# Designing a minibinder against a PITH domain-containing protein

The site on this PITH domain-containing protein from Chytriomycetaceae mixes hydrophobic side chains with polar groups across strands, loops and short helices. The chemical problem is to cover the greasy parts while giving any buried polar group a replacement for the water it loses.

Target sequence: MLLKSGTHNATVSRPARKINPSKSTRQIECLNQSDDHTVASIFGTDAKQFLESDVDEQIILVIPFNQVVKLHSLIISGPKDKAPKSIKTYINRATTLSFEEGESIEPIEVIDLSAVYIAEGDLVSATVPLRFVKYQSVSSITLFVGQNLGREETTVINRLALFGSPVEVTKNLAELKKDEHQH

Starting binder, 66 residues: MTKEELEDLLRKYKARLEAMEYYKKYNLKPIFNGGGDVKPPASDEEIEKVKKKIEILEELLKELEQ

All structures and outcomes here are computed rather than measured, with each substitution's effect inferred from how a model rates the interface. Each mutant is compared with the parent sequence, meaning the best design so far. The starting binder has no reliable placement on the target.

## 1. K12R

With K12R, the binder is predicted to bind much more tightly. It now takes a defined position, with Arg12 on its first helix hydrogen bonding to the backbone of target Ser114 and Tyr117. Arginine's broad guanidinium group can plausibly bridge these carbonyls better than lysine's single amine. This mutant becomes the parent sequence.

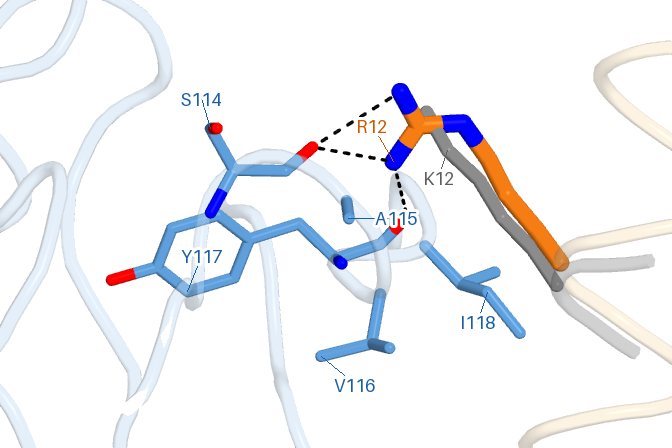
K12R is shown with the old side chain gray, the new one orange and target Ser114 through Ile118 blue. The close-ups each come from a single predicted structure, whose polar contacts are dashed; only those that persist from model to model count as bonds in the text.

## 2. Y13V and Y22M

Predicted binding is much weaker with Y13V and Y22M, and both are dropped. In the parent's first helix, Tyr13 rests against target Ile118, and Tyr22 against target His72 and Pro129. The mutant cannot be placed reliably. Losing two broad rings may leave the helix poorly supported, though their effects cannot be separated here.

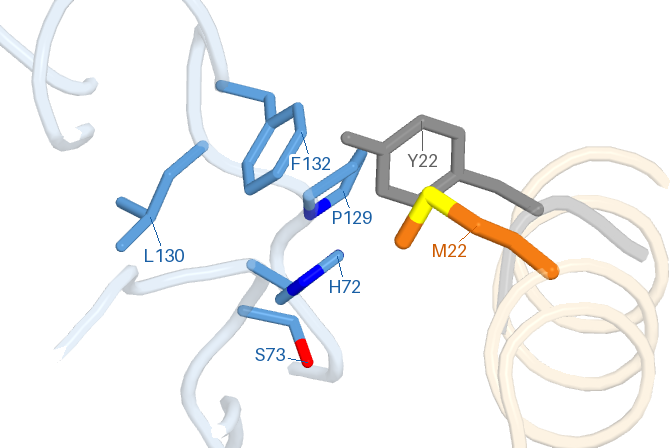
Y22M is shown near target His72, Pro129 and Phe132.

## 3. Y22F and K29R

The mutant carrying Y22F and K29R is predicted to bind more weakly, so the parent stays. Binder Phe22 keeps target His72 but loses Pro129, while loop residue Arg29 preserves lysine's backbone hydrogen bond to target Gly164. Binder Ile31 also loses contact with target Leu162. Thinner packing may explain the decline, and either substitution could be responsible.

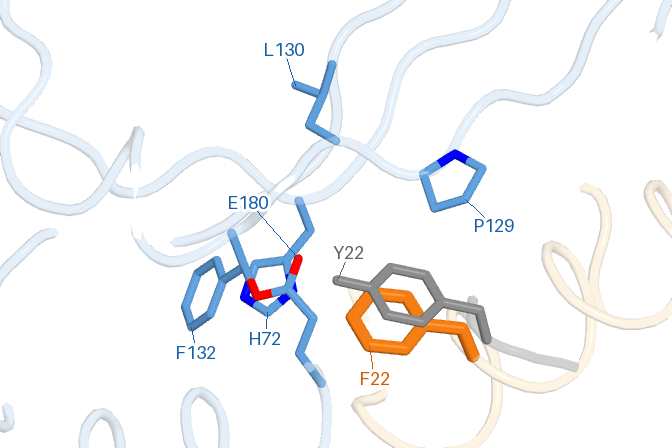
Y22F appears beside target His72, Pro129 and Leu130.

## 4. N33A

N33A leaves predicted binding about the same and is not kept. Whether asparagine or alanine, this residue of the binder's strand only grazes target Phe43, Leu160 and Ala161, suggesting that the amide contributes little. Contacts shift along the binder's helix without net benefit.

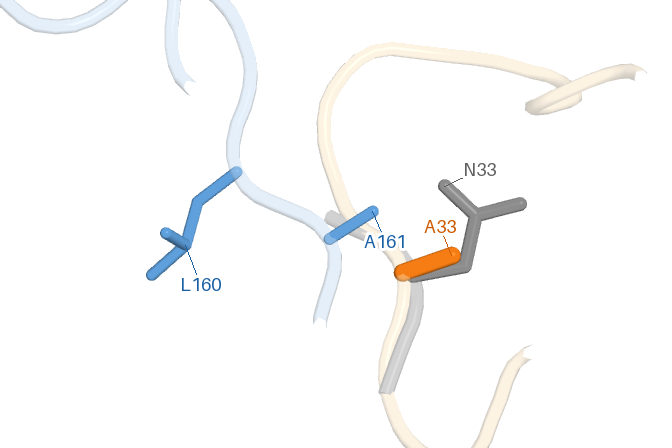
N33A is drawn with target Leu160 and Ala161.

## 5. R12Y and R16I

Together, R12Y and R16I make predicted binding much weaker. Parent Arg16, a helical turn from Arg12, lies against target Ile118, forms a salt bridge with Glu120 and hydrogen bonds to the Ser125 backbone. Isoleucine's side chain can make neither polar interaction, and tyrosine lacks the multiple donors of Arg12. That may be why no dependable binding position emerges. Both arginines stay.

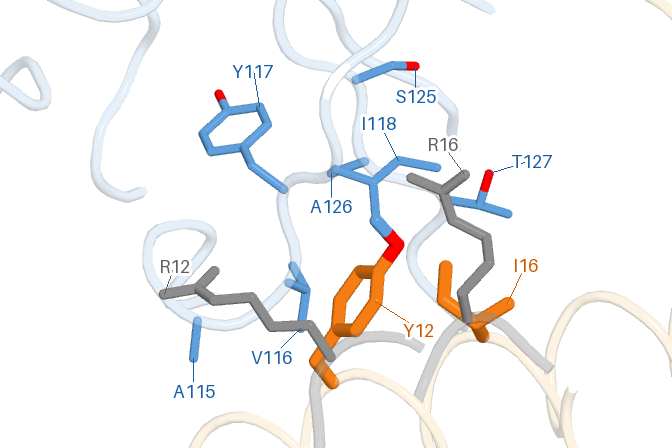
R12Y and R16I are shown with target Tyr117, Ile118, Ser125 and Thr127.

## 6. A19H and L28S

Combining A19H with L28S gives a mutant predicted to bind far more weakly, and it is discarded. In the parent, helix residue Ala19 fits against target Thr127 and Pro129, while loop residue Leu28 covers target His72 and Phe163. Histidine may crowd the first spot, and serine may cover too little of the second. With the mutant's placement uncertain, both explanations are tentative.

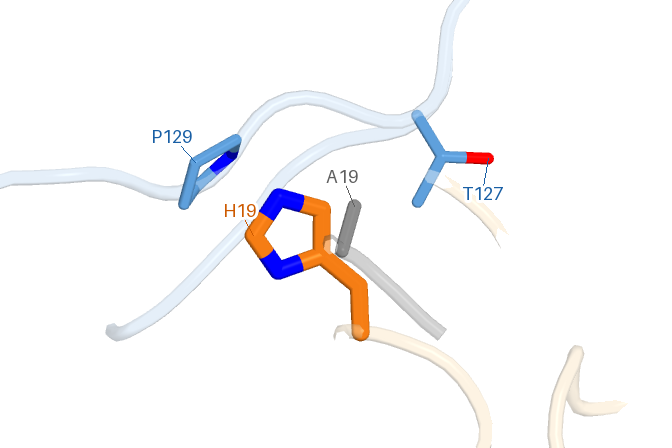
A19H is shown beside target Thr127 and Pro129.

## 7. R12K and R16T

Much weaker predicted binding follows from R12K and R16T, so neither is carried forward. The binder again lacks a settled position. Lysine reverses the first substitution, suggesting that charge alone cannot replace Arg12's bonds to the target backbone. Threonine is also uncharged and probably too short to reach target Glu120.

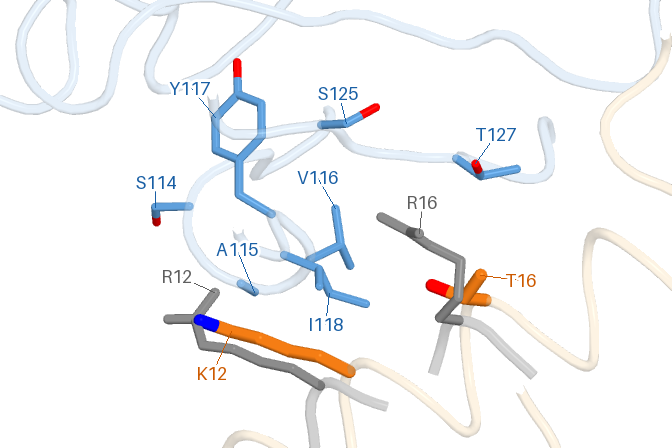
R12K and R16T appear with target Ser114 through Ile118, Ser125 and Thr127.

## 8. K29N

The K29N mutant is predicted to bind more weakly and is set aside. Binder residue 29 keeps its backbone hydrogen bond to target Gly164, and Arg12 and Arg16 even gain contacts with target Ala115 and Thr127, respectively. The contacts do not explain this result.

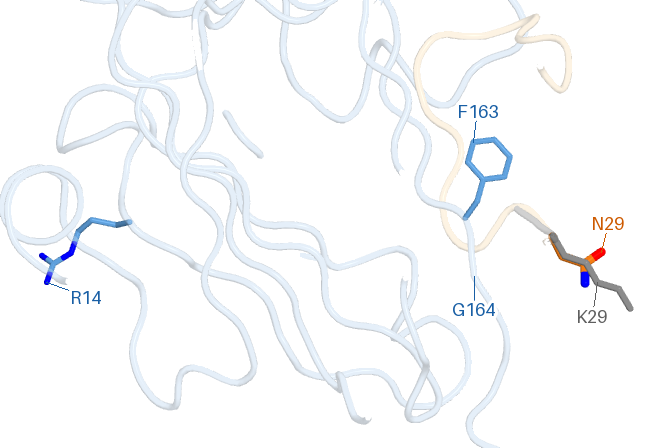
K29N is drawn near target Arg14, Phe163 and Gly164.

## 9. Y26F

Predicted binding is essentially unchanged by Y26F. Binder Tyr26, late in the first helix, leans on target His72, whereas phenylalanine only brushes it. Meanwhile, binder Arg12 gains packing against target Ala115 and Ile118. The hydroxyl seems dispensable, but the parent sequence stays as it is.

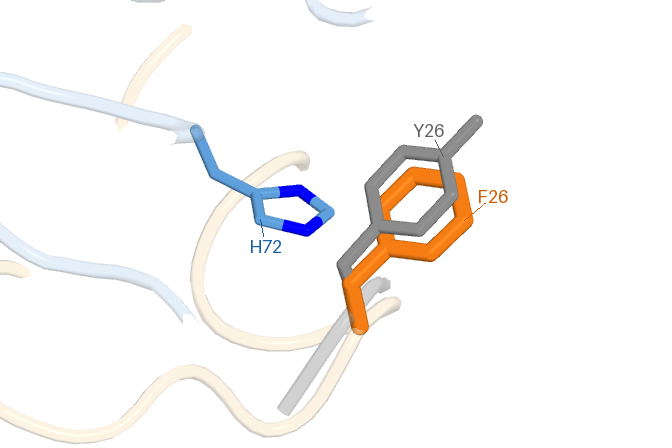
Y26F is shown next to target His72.

## 10. Y23M and Y26F

Pairing Y23M with Y26F makes predicted binding much stronger. On the binder's helix, Tyr23 contacts target Phe163, while Met23 reaches both Phe163 and Ser73. Binder Phe26 has no persistent contact, but Arg12 adds packing on target Ala115 and Ile118, and Arg16 adds a hydrogen bond to target Thr127.

Since Y26F alone is neutral, Y23M is the likely driver, at least alongside Phe26. Flexible methionine may let the helix settle better than a rigid ring does. Both substitutions enter the parent sequence.

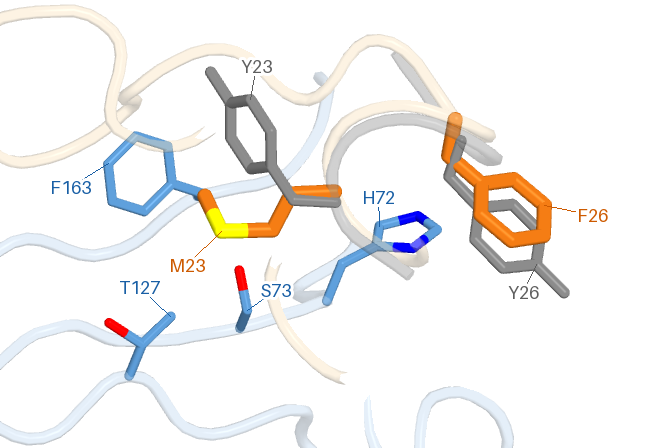
Y23M and Y26F are shown with target His72, Ser73, Thr127 and Phe163.

## 11. N33A

On the updated parent, N33A again makes no appreciable difference to predicted binding. Both side chains merely skim target Phe43, Leu160 and Ala161, so the changes in the helix appear to give this position no new role. Asn33 stays.

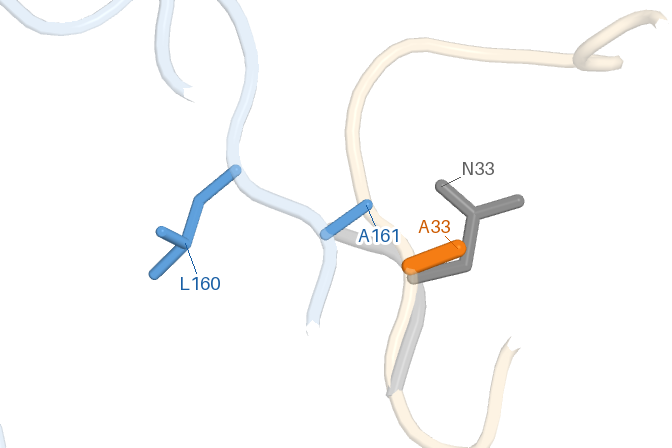
N33A appears alongside target Leu160 and Ala161.

## 12. Y13V

With Y13V alone, the binder is predicted to bind more weakly. Its Tyr13 lies against target Ile118, which the shorter valine hardly reaches. Lost hydrophobic contact is a likely cause, and valine's branching also suits helices poorly. This substitution may therefore account for part of the second mutant's decline. Tyr13 is retained.

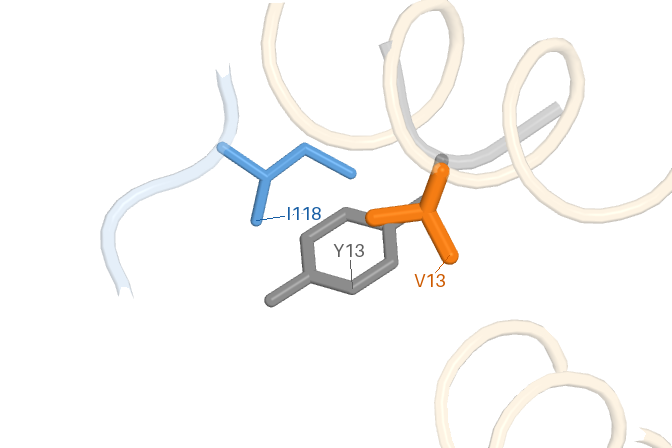
Y13V is drawn beside target Ile118.

## 13. L28T

L28T yields stronger predicted binding and joins the parent sequence. Binder Leu28 sits against target His72 and Phe163, whereas Thr28 hydrogen bonds to His72 and touches Gly164.

Its neighbours adjust too. Binder Tyr22 moves its hydrogen bond from target His72 to the Leu130 backbone, binder Met23 gains contact with His72, and binder Phe26 meets target Phe132. Hydrogen bonds from binder Arg11 and Lys29 to the backbone of target Ala115 and Gly164, respectively, are lost. A compact polar partner for the histidine, plus the added packing, seems to outweigh those losses.

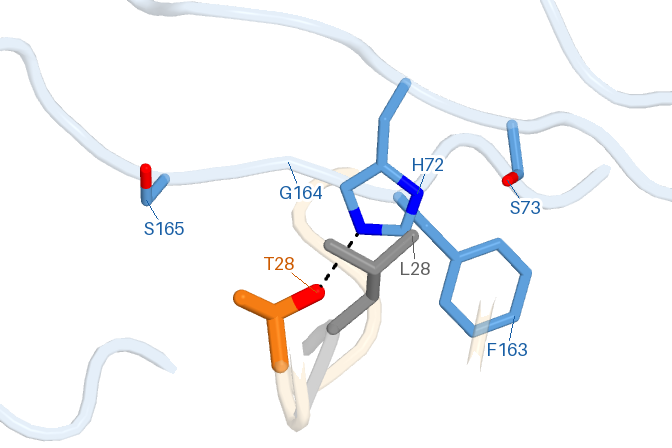
L28T is shown among target His72, Ser73, Phe163 and Gly164.

## 14. F32Y

The F32Y mutant is predicted to bind about as tightly as the parent and is not adopted. Either ring on the binder's strand nestles among target Ile28, Phe43, Ile63, Leu160 and Leu162, and the backbone pairing with Leu162 persists. The shared aromatic ring probably does the work, with the hydroxyl simply tolerated.

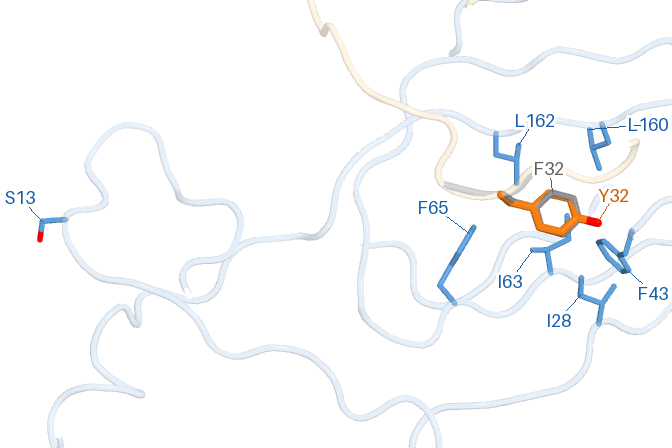
F32Y appears among target Ile28, Phe43, Ile63, Leu160 and Leu162.

## 15. R12V and M23L

Predicted binding becomes far weaker with R12V and M23L, leaving the parent unchanged. No reliable complex is modelled. Valine cannot reproduce Arg12's hydrogen bonds to the backbone of target Ser114, Ala115 and Tyr117, and branched leucine may fit target His72, Ser73 and Phe163 less well than methionine. Every mutant that removes Arg12 fares badly, although each also carries a second substitution.

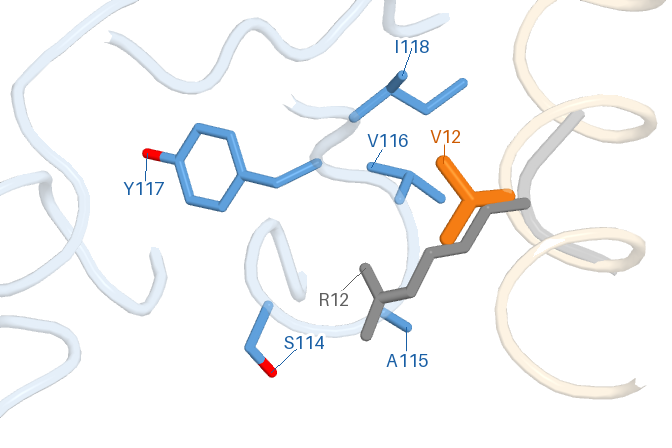
R12V is laid onto the earlier design's pose, beside target Ser114 through Ile118.

## 16. A15Y

A15Y has little effect on predicted binding and is not kept. On the binder's helix, Ala15 scarcely reaches target Val116, while Tyr15 lies against both Val116 and Pro129. However, binder Arg12 loses its hydrogen bond to the target Ala115 backbone, which may offset the extra packing.

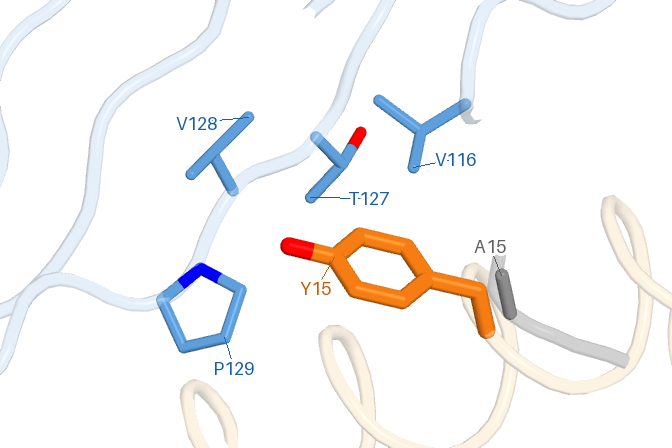
A15Y is drawn with target Val116, Thr127, Val128 and Pro129.

## The resulting design and what the target wants

The best design is mutant 13, which carries K12R, Y23M, Y26F and L28T. Its interface is confidently modelled, and it is predicted to bind much more tightly than the starting binder.

Final sequence: MTKEELEDLLRRYKARLEAMEYMKKFNTKPIFNGGGDVKPPASDEEIEKVKKKIEILEELLKELEQ

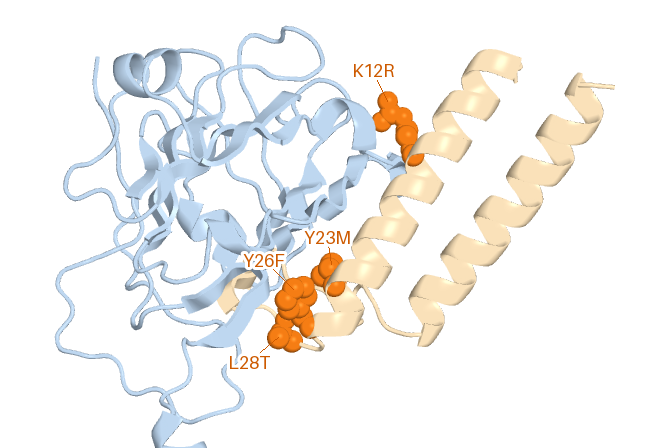
The whole final complex has the target in pale blue, the binder in pale orange and the side chains that differ from the start as orange spheres.

Along the binder's helix, the predictions favor arginine at 12 to bond with the target backbone, and arginine at 16 to pair with target Glu120. They also favor tyrosine at 13, flexible methionine at 23 alongside Phe26 and, less certainly, a small residue at 19 and tyrosine at 22. In the following loop, threonine at 28 suits target His72.

The binder's strand supplies hydrophobic Ile31 and an aromatic ring at 32, both pairing through their backbones with target Leu162. Binder Gly34 and Gly35 extend that pairing to target Leu160 and Ile42, though the glycines and Ile31 are never varied.

The predictions argue against replacing the two arginines, shortening Tyr13 to valine, placing asparagine at 29 or combining His19 with Ser28. Alanine at 33 and tyrosine at 15 or 32 are tolerated but bring no predicted gain.